The target is an archaeal lipoate--protein ligase, possibly a single domain of it.

Target sequence: MIGTASEKVPGGKLVRVKLNFDNGKIFSAAITGDFFIHPEDKINELEEIFIGKSIFFEKADMLKLLEGIVEKHDMKLVGITPEYIVKIAKDAIAAGTEKSMQDEAEKKKKENS

Starting antibody Fv, numbered sequentially along each chain: VH: DVQLQESGPSLVKPSQTLSLTCSVTGDSSSLPLWSWIRKFPGNRLEYMGYVLSSGGTFYNPSLKSRISITRDTSKNQYYLDLNSVTTEDTATYYCANLNRNYWGQGTLVTVSA VL: DIVLTQSPATLSVTPGNSVSLSCRASQSVDDFLHWYQQKSHESPRLLIKFVSQLASGIPSRFSGSGSGTDFTLSINSVETEDFGMYFCQQNYNPLVTFGGGTKLEIK

Computed backbone of the complex, before any changes:
């Protein structure tokens, strides 16, 4: 399953989150957009924290993990926040789940035709 | 700085189990997803599957009855077992973390009577 | 399986000229399409991720474009170090697949 969501962060930038998940576990994550992160390569750490997590993760728990990464690397975030990363990630999961249900229903229509 | 090294036999007889080890060194030992990929003669690449640090797996359906990917996090090692090999399994085998673009150097395994 | 078809199979070019390599997917992969270079006796090297994002340390003469099913890798002013194999790769689903490759060789 694949889920994508985008949102313009209030006072910030357009942020896109893409999640790939299988059997309720995330196996790929990408965070893109017009924001700035320093050090730039530490975006990989923010992405990787999602890998292996359940799609049913608690927002507060994920937020703490992301904030821990930001603090560990003394990151500077412009136009993006950990809070909005988690929000958009949940939106991406919801979009991917809905898309998968639609695809399954369409396949069953074709089998029954 | 991360290095991946494949090890195991270079020659395996048909019907035997091909067993390879990926040893990971450097400061990324806790990365959440590790893959095995093989390259056949003629430059065709085939994704074999992955293991999560949590133990969850995904296997290429064409290999699912024959493949096992496991891990030992205390040794930072990842293992490939491929049962019932044939000459068609002759390939260069890589371990990888695709998200970080980490690849081992590859190991050629020849399956021959 | 999502099949990635690369064309041409071999591309001969004089250094300094520009080239484009094609990758076509058997179904939409959205923008989950990546490009790799592999030189003889080396491991694959990521060039482009997510269609158009240049990987770290990759020269700006490499670029990517496309969406859905049709993708292009472009090399502006090919250098002698660019010769080798090029593969597209998709991770739209858990079963990652690779294209058959394009060999870039000196004319």
């Amino acid at each position: 399953m694949i889920g994508t969501a985008s949102e313009k962060v209030p006072g910030g930038k357009l942020v896109r989150v893409k999640l790939n998940f299988d059997n309720g576990k995330i196996f790929s994550a990408a965070i893109t957009g017009d924001f700035f992160i320093h050090p730039e390569d530490k975006i990989n750490e923010l992405e990787e924290i999602f890998i292996g997590k359940s799609i049913f993760f608690e927002k507060a728990d994920m937020l703490k993990l992301l904030e821990g990464i930001v603090e560990k690397h003394d990151m500077k975030l412009v136009g993006i926040t950990p809070e909005y990363i988690v929000k958009i990630a949940k939106d991406a999961i919801a979009a991917g789940t809905e898309k998968s249900m639609q695809d399954e229903a369409e396949k069953k229509k074709k089998e029954n035709s | 700085d991360v290095q991946l090294q494949e090890s195991g036999p270079s020659l395996v007889k048909p019907s035997q189990t091909l067993s390879l080890t990926c040893s990971v060194t450097g400061d990324s030992s806790s990365l959440p997803l590790w893959s095995w990929i093989r390259k056949f003669p003629g430059n065709r690449l085939e994704y074999m599957g992955y293991v999560l640090s949590s133990g969850g797996t995904f296997y290429n359906p064409s290999l699912k009855s024959r493949i096992s990917i496991t891990r030992d996090t205390s040794k930072n090692q990842y293992y490939l077992d491929l049962n019932s090999v044939t000459t068609e399994d002759t390939a260069t085998y890589y371990c990888a973390n695709l998200n970080r673009n980490y690849w081992g150097q590859g190991t050629l395994v020849t399956v021959s009577a | 399986d999502i099949v990635l078809t690369q064309s041409p199979a071999t591309l001969s070019v004089t250094p300094g000229n520009s080239v484009s390599l094609s990758c076509r997917a058997s179904q939409s992969v959205d923008d989950f399409l990546h490009w790799y270079q592999q030189k003889s006796h080396e491991s694959p090297r990521l060039l482009i991720k997510f269609v158009s994002q240049l990987a770290s340390g990759i020269p700006s003469r490499f670029s990517g474009s496309g969406s859905g099913t049709d993708f292009t890798l472009s090399i502006n002013s090919v250098e002698t170090e660019d010769f080798g194999m090029y593969f597209c790769q998709q991770n739209y689903n858990p079963l990652v697949t690779f294209g058959g490759g394009t060999k870039l060789e000196i004319k």

All structures and effects on binding described here come from computation, and none has been measured.

## Candidate 1

Heavy-chain P32->R and L33->M, both in CDR-H1, are predicted to be neutral together. P32 lies against the target's I51. R32 keeps that contact, reaches I49 and makes a backbone hydrogen bond to E48, but brings its positive charge near K53. M33 covers the target's F27 and I51 as leucine does. Elsewhere, CDR-H1 gains polar contacts while heavy-chain R100 loses its salt bridge to the target's E48, so gains and losses may cancel. The starting design remains the reference.

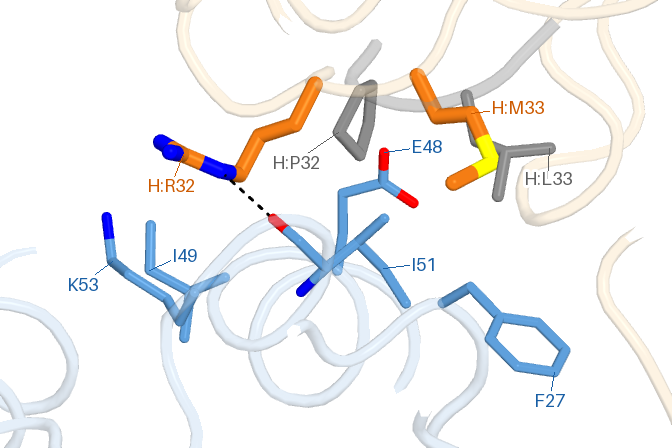
Heavy-chain P32->R and L33->M near the target's F27, E48 and I51, with old side chains gray, new ones orange and target residues blue. Throughout, dashed lines are the polar contacts of just the one model drawn; a bond that most other predictions lack is treated as absent in the text.

## Candidate 2

Pairing heavy-chain P32->R with S54->D is predicted to be beneficial. R32 makes the same contacts as in candidate 1. In CDR-H2, S54 has no stable partner, whereas D54 forms a salt bridge with the target's K25. That charge pair is a plausible source of the gain, though this candidate also differs from the last in keeping L33. Both mutations enter the reference.

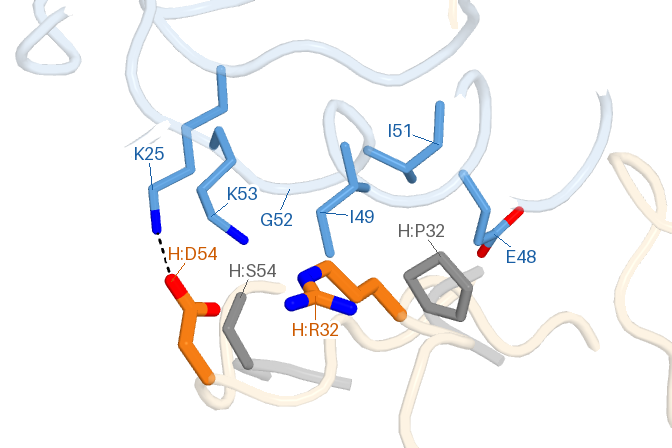
Heavy-chain P32->R and S54->D with the target's K25, E48, I49 and I51.

## Candidate 3

Heavy-chain R32->H with N99->Y is predicted to be strongly deleterious. In the reference, R32 spans the target's E48, I49 and I51, and N99 in CDR-H3 also rests on I51. Two rings may fit poorly around that residue, but the mutant cannot be placed reliably on the target, so this is conjecture. Neither mutation is kept.

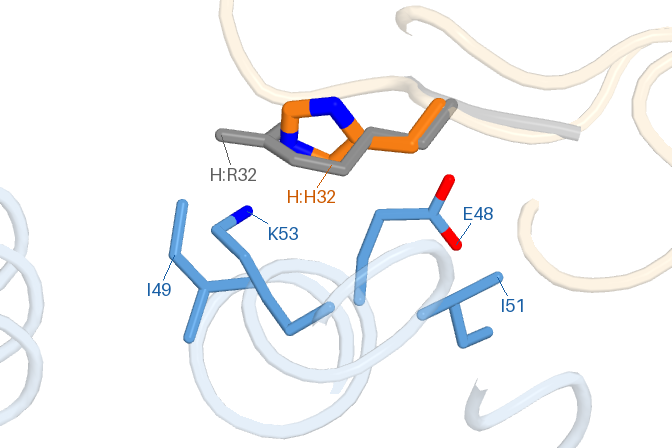
Heavy-chain R32->H beside the target's E48, I49, I51 and K53.

## Candidate 4

The combination of heavy-chain D27->W and light-chain P94->M is predicted to be highly deleterious. D27 forms a salt bridge with the target's K72, and P94 in CDR-L3 sits against its D22 and F27. The mutations remove a charge and a rigid loop residue, but no dependable complex emerges to show which matters. The reference stands.

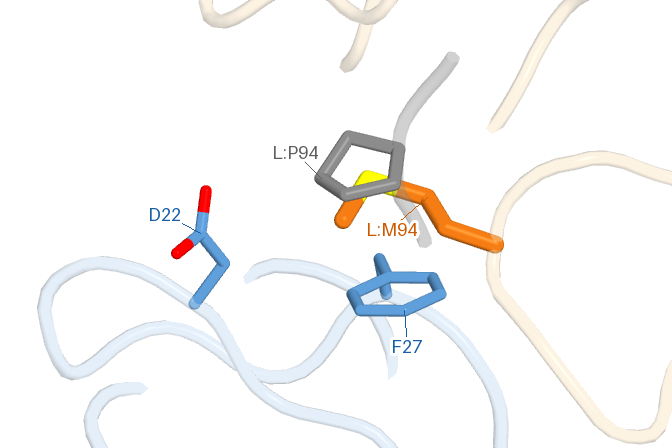
Light-chain P94->M near the target's D22 and F27.

## Candidate 5

Heavy-chain Y50->F and light-chain D31->Y are together predicted to be strongly deleterious. Y50 only grazes the target's F27, while D31 in CDR-L1 pairs with its K18. Tyrosine cannot supply that salt bridge, which is a possible explanation, although the binding geometry becomes too uncertain to check. Both are discarded.

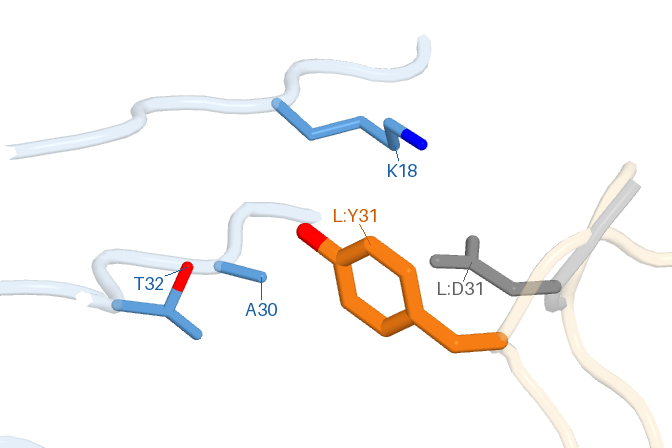
Light-chain D31->Y with the target's K18, A30 and T32.

## Candidate 6

Heavy-chain Y50->L and D54->E, with light-chain D30->N, are predicted to be severely deleterious. The first replaces a ring at the edge of the interface, the second lengthens the acid that meets the target's K25, and the third neutralizes another partner of its K18. No credible pose results. As in candidate 5, heavy-chain Y50 and an acid facing K18 change together, so their effects cannot be separated. The reference is unchanged.

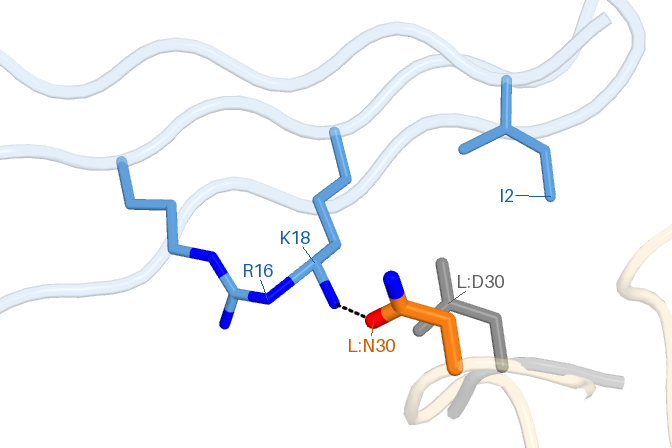
Light-chain D30->N near the target's I2, R16 and K18.

## Candidate 7

Heavy-chain N99->F plus light-chain N91->A and N93->V is predicted to be very deleterious. In the reference, N99 touches the target's I51, N91 hydrogen-bonds to N20 and S28, and N93 brushes N20 and F27. All three amides become nonpolar, and the antibody's placement is left unresolved. Lost polar bonding or a ring at heavy-chain 99, as in candidate 3, could be responsible. None is retained.

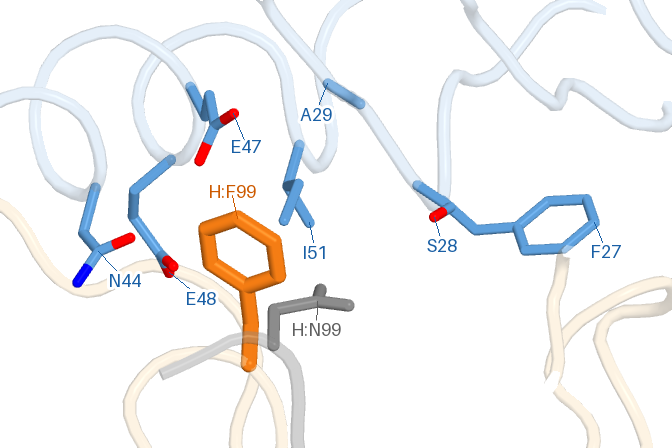
Heavy-chain N99->F among the target's F27, E47, E48 and I51.

## Candidate 8

For heavy-chain L52->V with light-chain K49->R, the predicted effect is neutral. Valine meets the target's G52 as leucine does. At light-chain framework position 49, arginine preserves the salt bridge to the target's E47 but drops lysine's hydrogen bond to N44. These conservative swaps appear to keep the chemistry that matters, and the reference stays as it is.

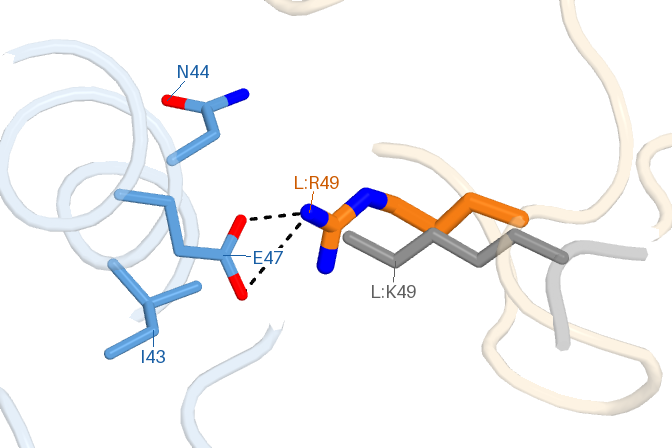
Light-chain K49->R facing the target's I43, N44 and E47.

## Candidate 9

Heavy-chain L33->K and N97->F are predicted to be neutral as a pair. K33 still lies on the target's I51 and trades leucine's packing on F27 for a hydrogen bond to its backbone. N97 scarcely reaches the target's E48, and F97 finds no lasting contact. Heavy-chain R100 regains its salt bridge to E48 while D54 loses its own to the target's K25, perhaps an even exchange. Neither mutation is adopted.

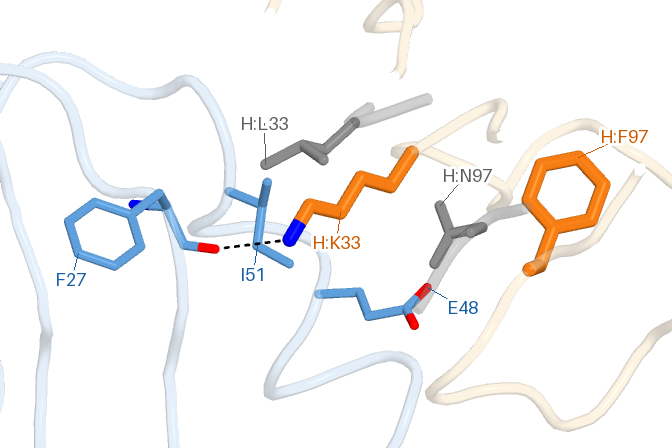
Heavy-chain L33->K and N97->F with the target's F27, E48 and I51.

## Candidate 10

Heavy-chain L33->E together with light-chain F32->L is predicted to be strongly deleterious. L33 covers the target's nonpolar F27 and I51, and the F32 ring lies across its strand residues I2, K18 and N20. An acid near the target's E48 may be repelled, and leucine may cover the strands less well, but there is no trustworthy structure to confirm either idea. The reference holds.

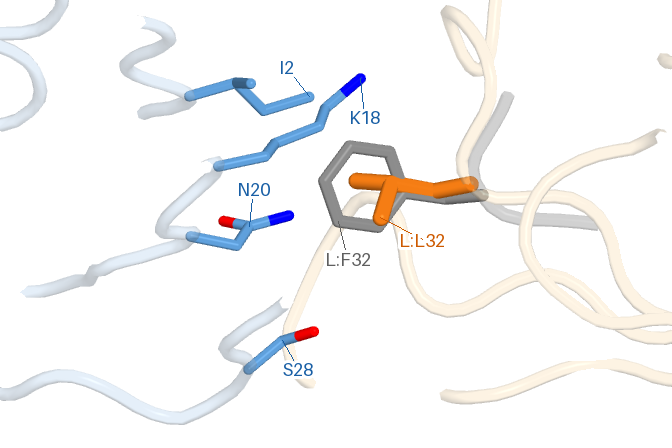
Light-chain F32->L over the target's I2, K18, N20 and S28.

## Candidate 11

Heavy-chain D27->I and S30->T are predicted to be beneficial. D27 gives up its salt bridge to the target's K72, and isoleucine makes no consistent contact. S30 hydrogen-bonds to the target's E45, whereas T30 only skims E45 and E48. The contacts do not explain the gain. Both mutations pass into the reference.

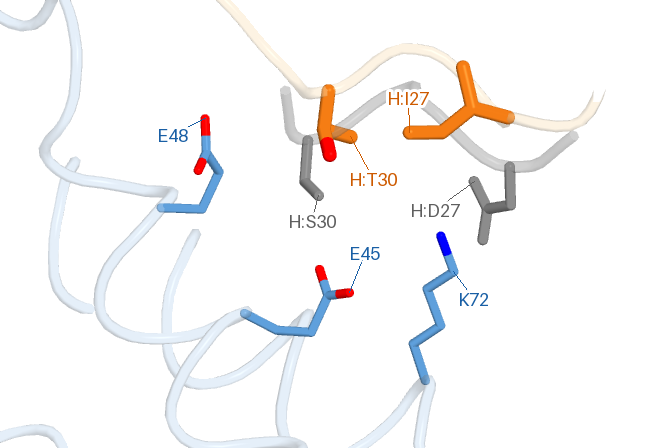
Heavy-chain D27->I and S30->T near the target's E45, E48 and K72.

## Candidate 12

Introducing heavy-chain R100->N and light-chain P94->R is predicted to be beneficial. R100 in CDR-H3 lies along the target's N44 and E48, with a salt bridge to E45. The shorter N100 hydrogen-bonds to E48 and to the backbone of E45, suggesting a closer fit to this helix. R94 retains proline's packing on the target's F27 and adds a salt bridge to D22. Heavy-chain S29 and T30 also gain hydrogen bonds, to the target's K72 and E45 respectively. Either mutation could drive the improvement, and both are carried forward.

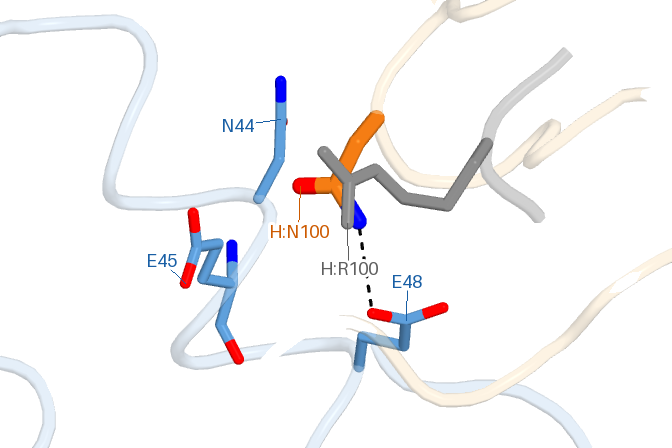
Heavy-chain R100->N against the target's N44, E45 and E48.

## Candidate 13

Heavy-chain I27->D and L33->M, with light-chain N93->Q, are predicted to be beneficial. I27 hardly meets the target's K72, but the restored aspartate packs against it, with a salt bridge and a backbone hydrogen bond. Neighboring T30 now bonds to K72 too. M33 keeps leucine's backbone hydrogen bond to the target's E48 but leaves I51, and Q93 is as marginal at F27 as asparagine. The network around K72 is the likeliest explanation, though no mutation is isolated. This becomes the reference.

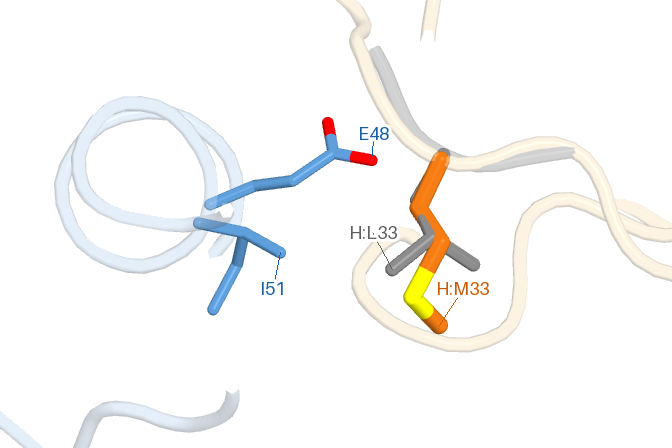
Heavy-chain L33->M beside the target's E48 and I51.

## Candidate 14

Heavy-chain L31->H with light-chain F32->D is predicted to be deleterious. Histidine rests on the target's E45 as leucine does. D32 gains a salt bridge to the target's K18 and a hydrogen bond to N20, but forfeits the ring's packing across I2, K18, S28 and A30. Heavy-chain T30 also lets go of the target's K72. The new polar bonds seem not to repay these losses, and both mutations are dropped.

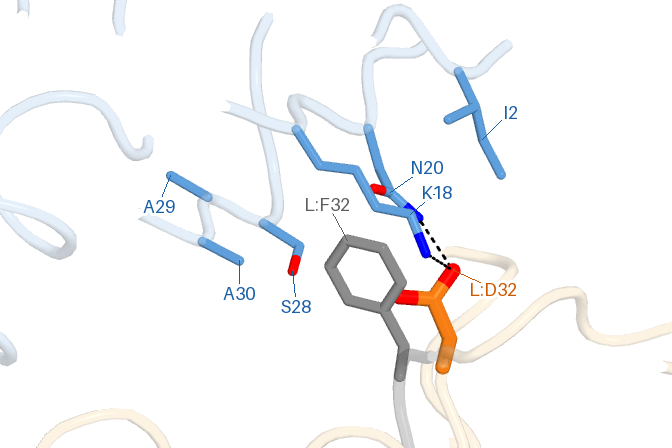
Light-chain F32->D with the target's I2, K18, N20, S28 and A30.

## Candidate 15

Heavy-chain S28->A and L31->I are predicted to have a neutral effect. S28 has only a glancing contact with the target's K72, so alanine gives up little. I31 leaves leucine's place on the target's E45 and just reaches E48. Heavy-chain T30 loses its hold on K72, while R32 and M33 gain packing on the target's I51, which may compensate. The reference is kept.

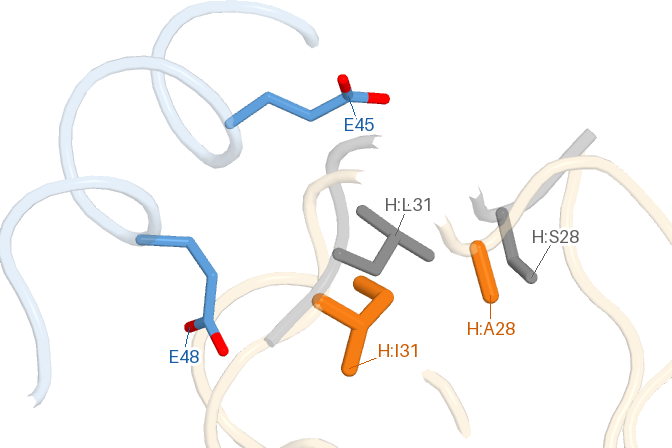
Heavy-chain S28->A and L31->I near the target's E45 and E48.

## Candidate 16

Heavy-chain N100->R and light-chain F50->Y are predicted to be strongly deleterious. Arginine recovers the salt bridge to the target's E45, but loses asparagine's hydrogen bonds and approaches the like-charged K42. In CDR-L2, Y50 keeps phenylalanine's contact with the target's A30 but not with E47, and CDR-H1 loosens around K72. The result agrees with candidate 12 in suggesting that asparagine suits heavy-chain 100, though the added hydroxyl may contribute. Neither is kept.

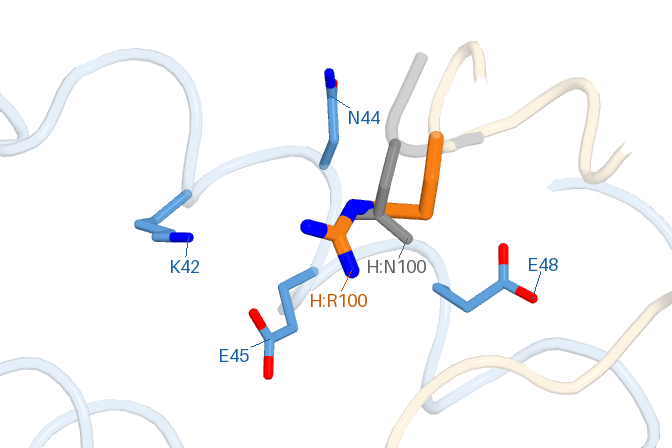
Heavy-chain N100->R with the target's K42, N44, E45 and E48.

## Candidate 17

Heavy-chain R32->F combined with light-chain F32->L is predicted to be deleterious. The heavy-chain phenylalanine keeps the backbone hydrogen bond to the target's E48, packs on I51 and G52, and removes the charge near K53. However, it loses arginine's contact with I49 and its hydrogen bond to the I51 backbone. The light-chain leucine touches only the target's K18, again suggesting that the ring's breadth matters. Heavy-chain S29 and T30 lose their bonds to the target's K72. The reference is unchanged.

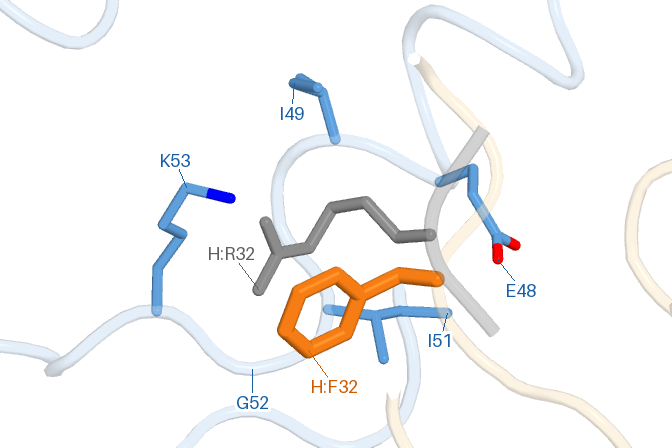
Heavy-chain R32->F beside the target's E48, I49, I51, G52 and K53.

## Final design

Candidate 13 is the best overall, with a confidently modelled interface and a large predicted improvement over the start. It carries heavy-chain S30->T, P32->R, L33->M, S54->D and R100->N, and light-chain N93->Q and P94->R.

Final sequence: VH: DVQLQESGPSLVKPSQTLSLTCSVTGDSSTLRMWSWIRKFPGNRLEYMGYVLSDGGTFYNPSLKSRISITRDTSKNQYYLDLNSVTTEDTATYYCANLNNNYWGQGTLVTVSA VL: DIVLTQSPATLSVTPGNSVSLSCRASQSVDDFLHWYQQKSHESPRLLIKFVSQLASGIPSRFSGSGSGTDFTLSINSVETEDFGMYFCQQNYQRLVTFGGGTKLEIK

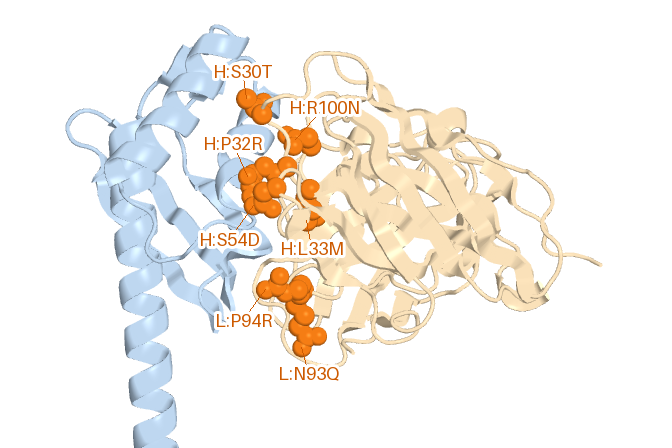
The whole final complex, with the target pale blue, the binder pale orange and side chains that differ from the start as orange spheres.

## What the predictions favor

On the target's helices, the predictions favor hydrogen-bonding partners. Heavy-chain N97, N100 and the backbone of R32 and M33 converge on the target's E48, while R32 also reaches I49 and I51. An acid at heavy-chain 27 and small hydroxyl side chains at 29 and 30 surround the target's K72, although its salt bridge appears dispensable in candidate 11.

On the strands, they favor complementary charge and broad packing. Light-chain D30 and D31 pair with the target's K18, and R94 pairs with D22 while resting on F27. Light-chain F32 and Y92 provide rings over the target's I2, and F50 covers A30 beside the salt bridge from light-chain K49 to the target's E47. Heavy-chain D54 arrives with a predicted gain, but its bridge to the target's K25 does not persist in the final model.

The predictions disfavor designs that shrink light-chain F32, neutralize the acids facing the target's K18, or replace heavy-chain Y50. The same holds for rings at heavy-chain 32 or 99, an acid at 33, or a return to arginine at 100. Each of these changes comes with other mutations, so the individual causes remain inferences.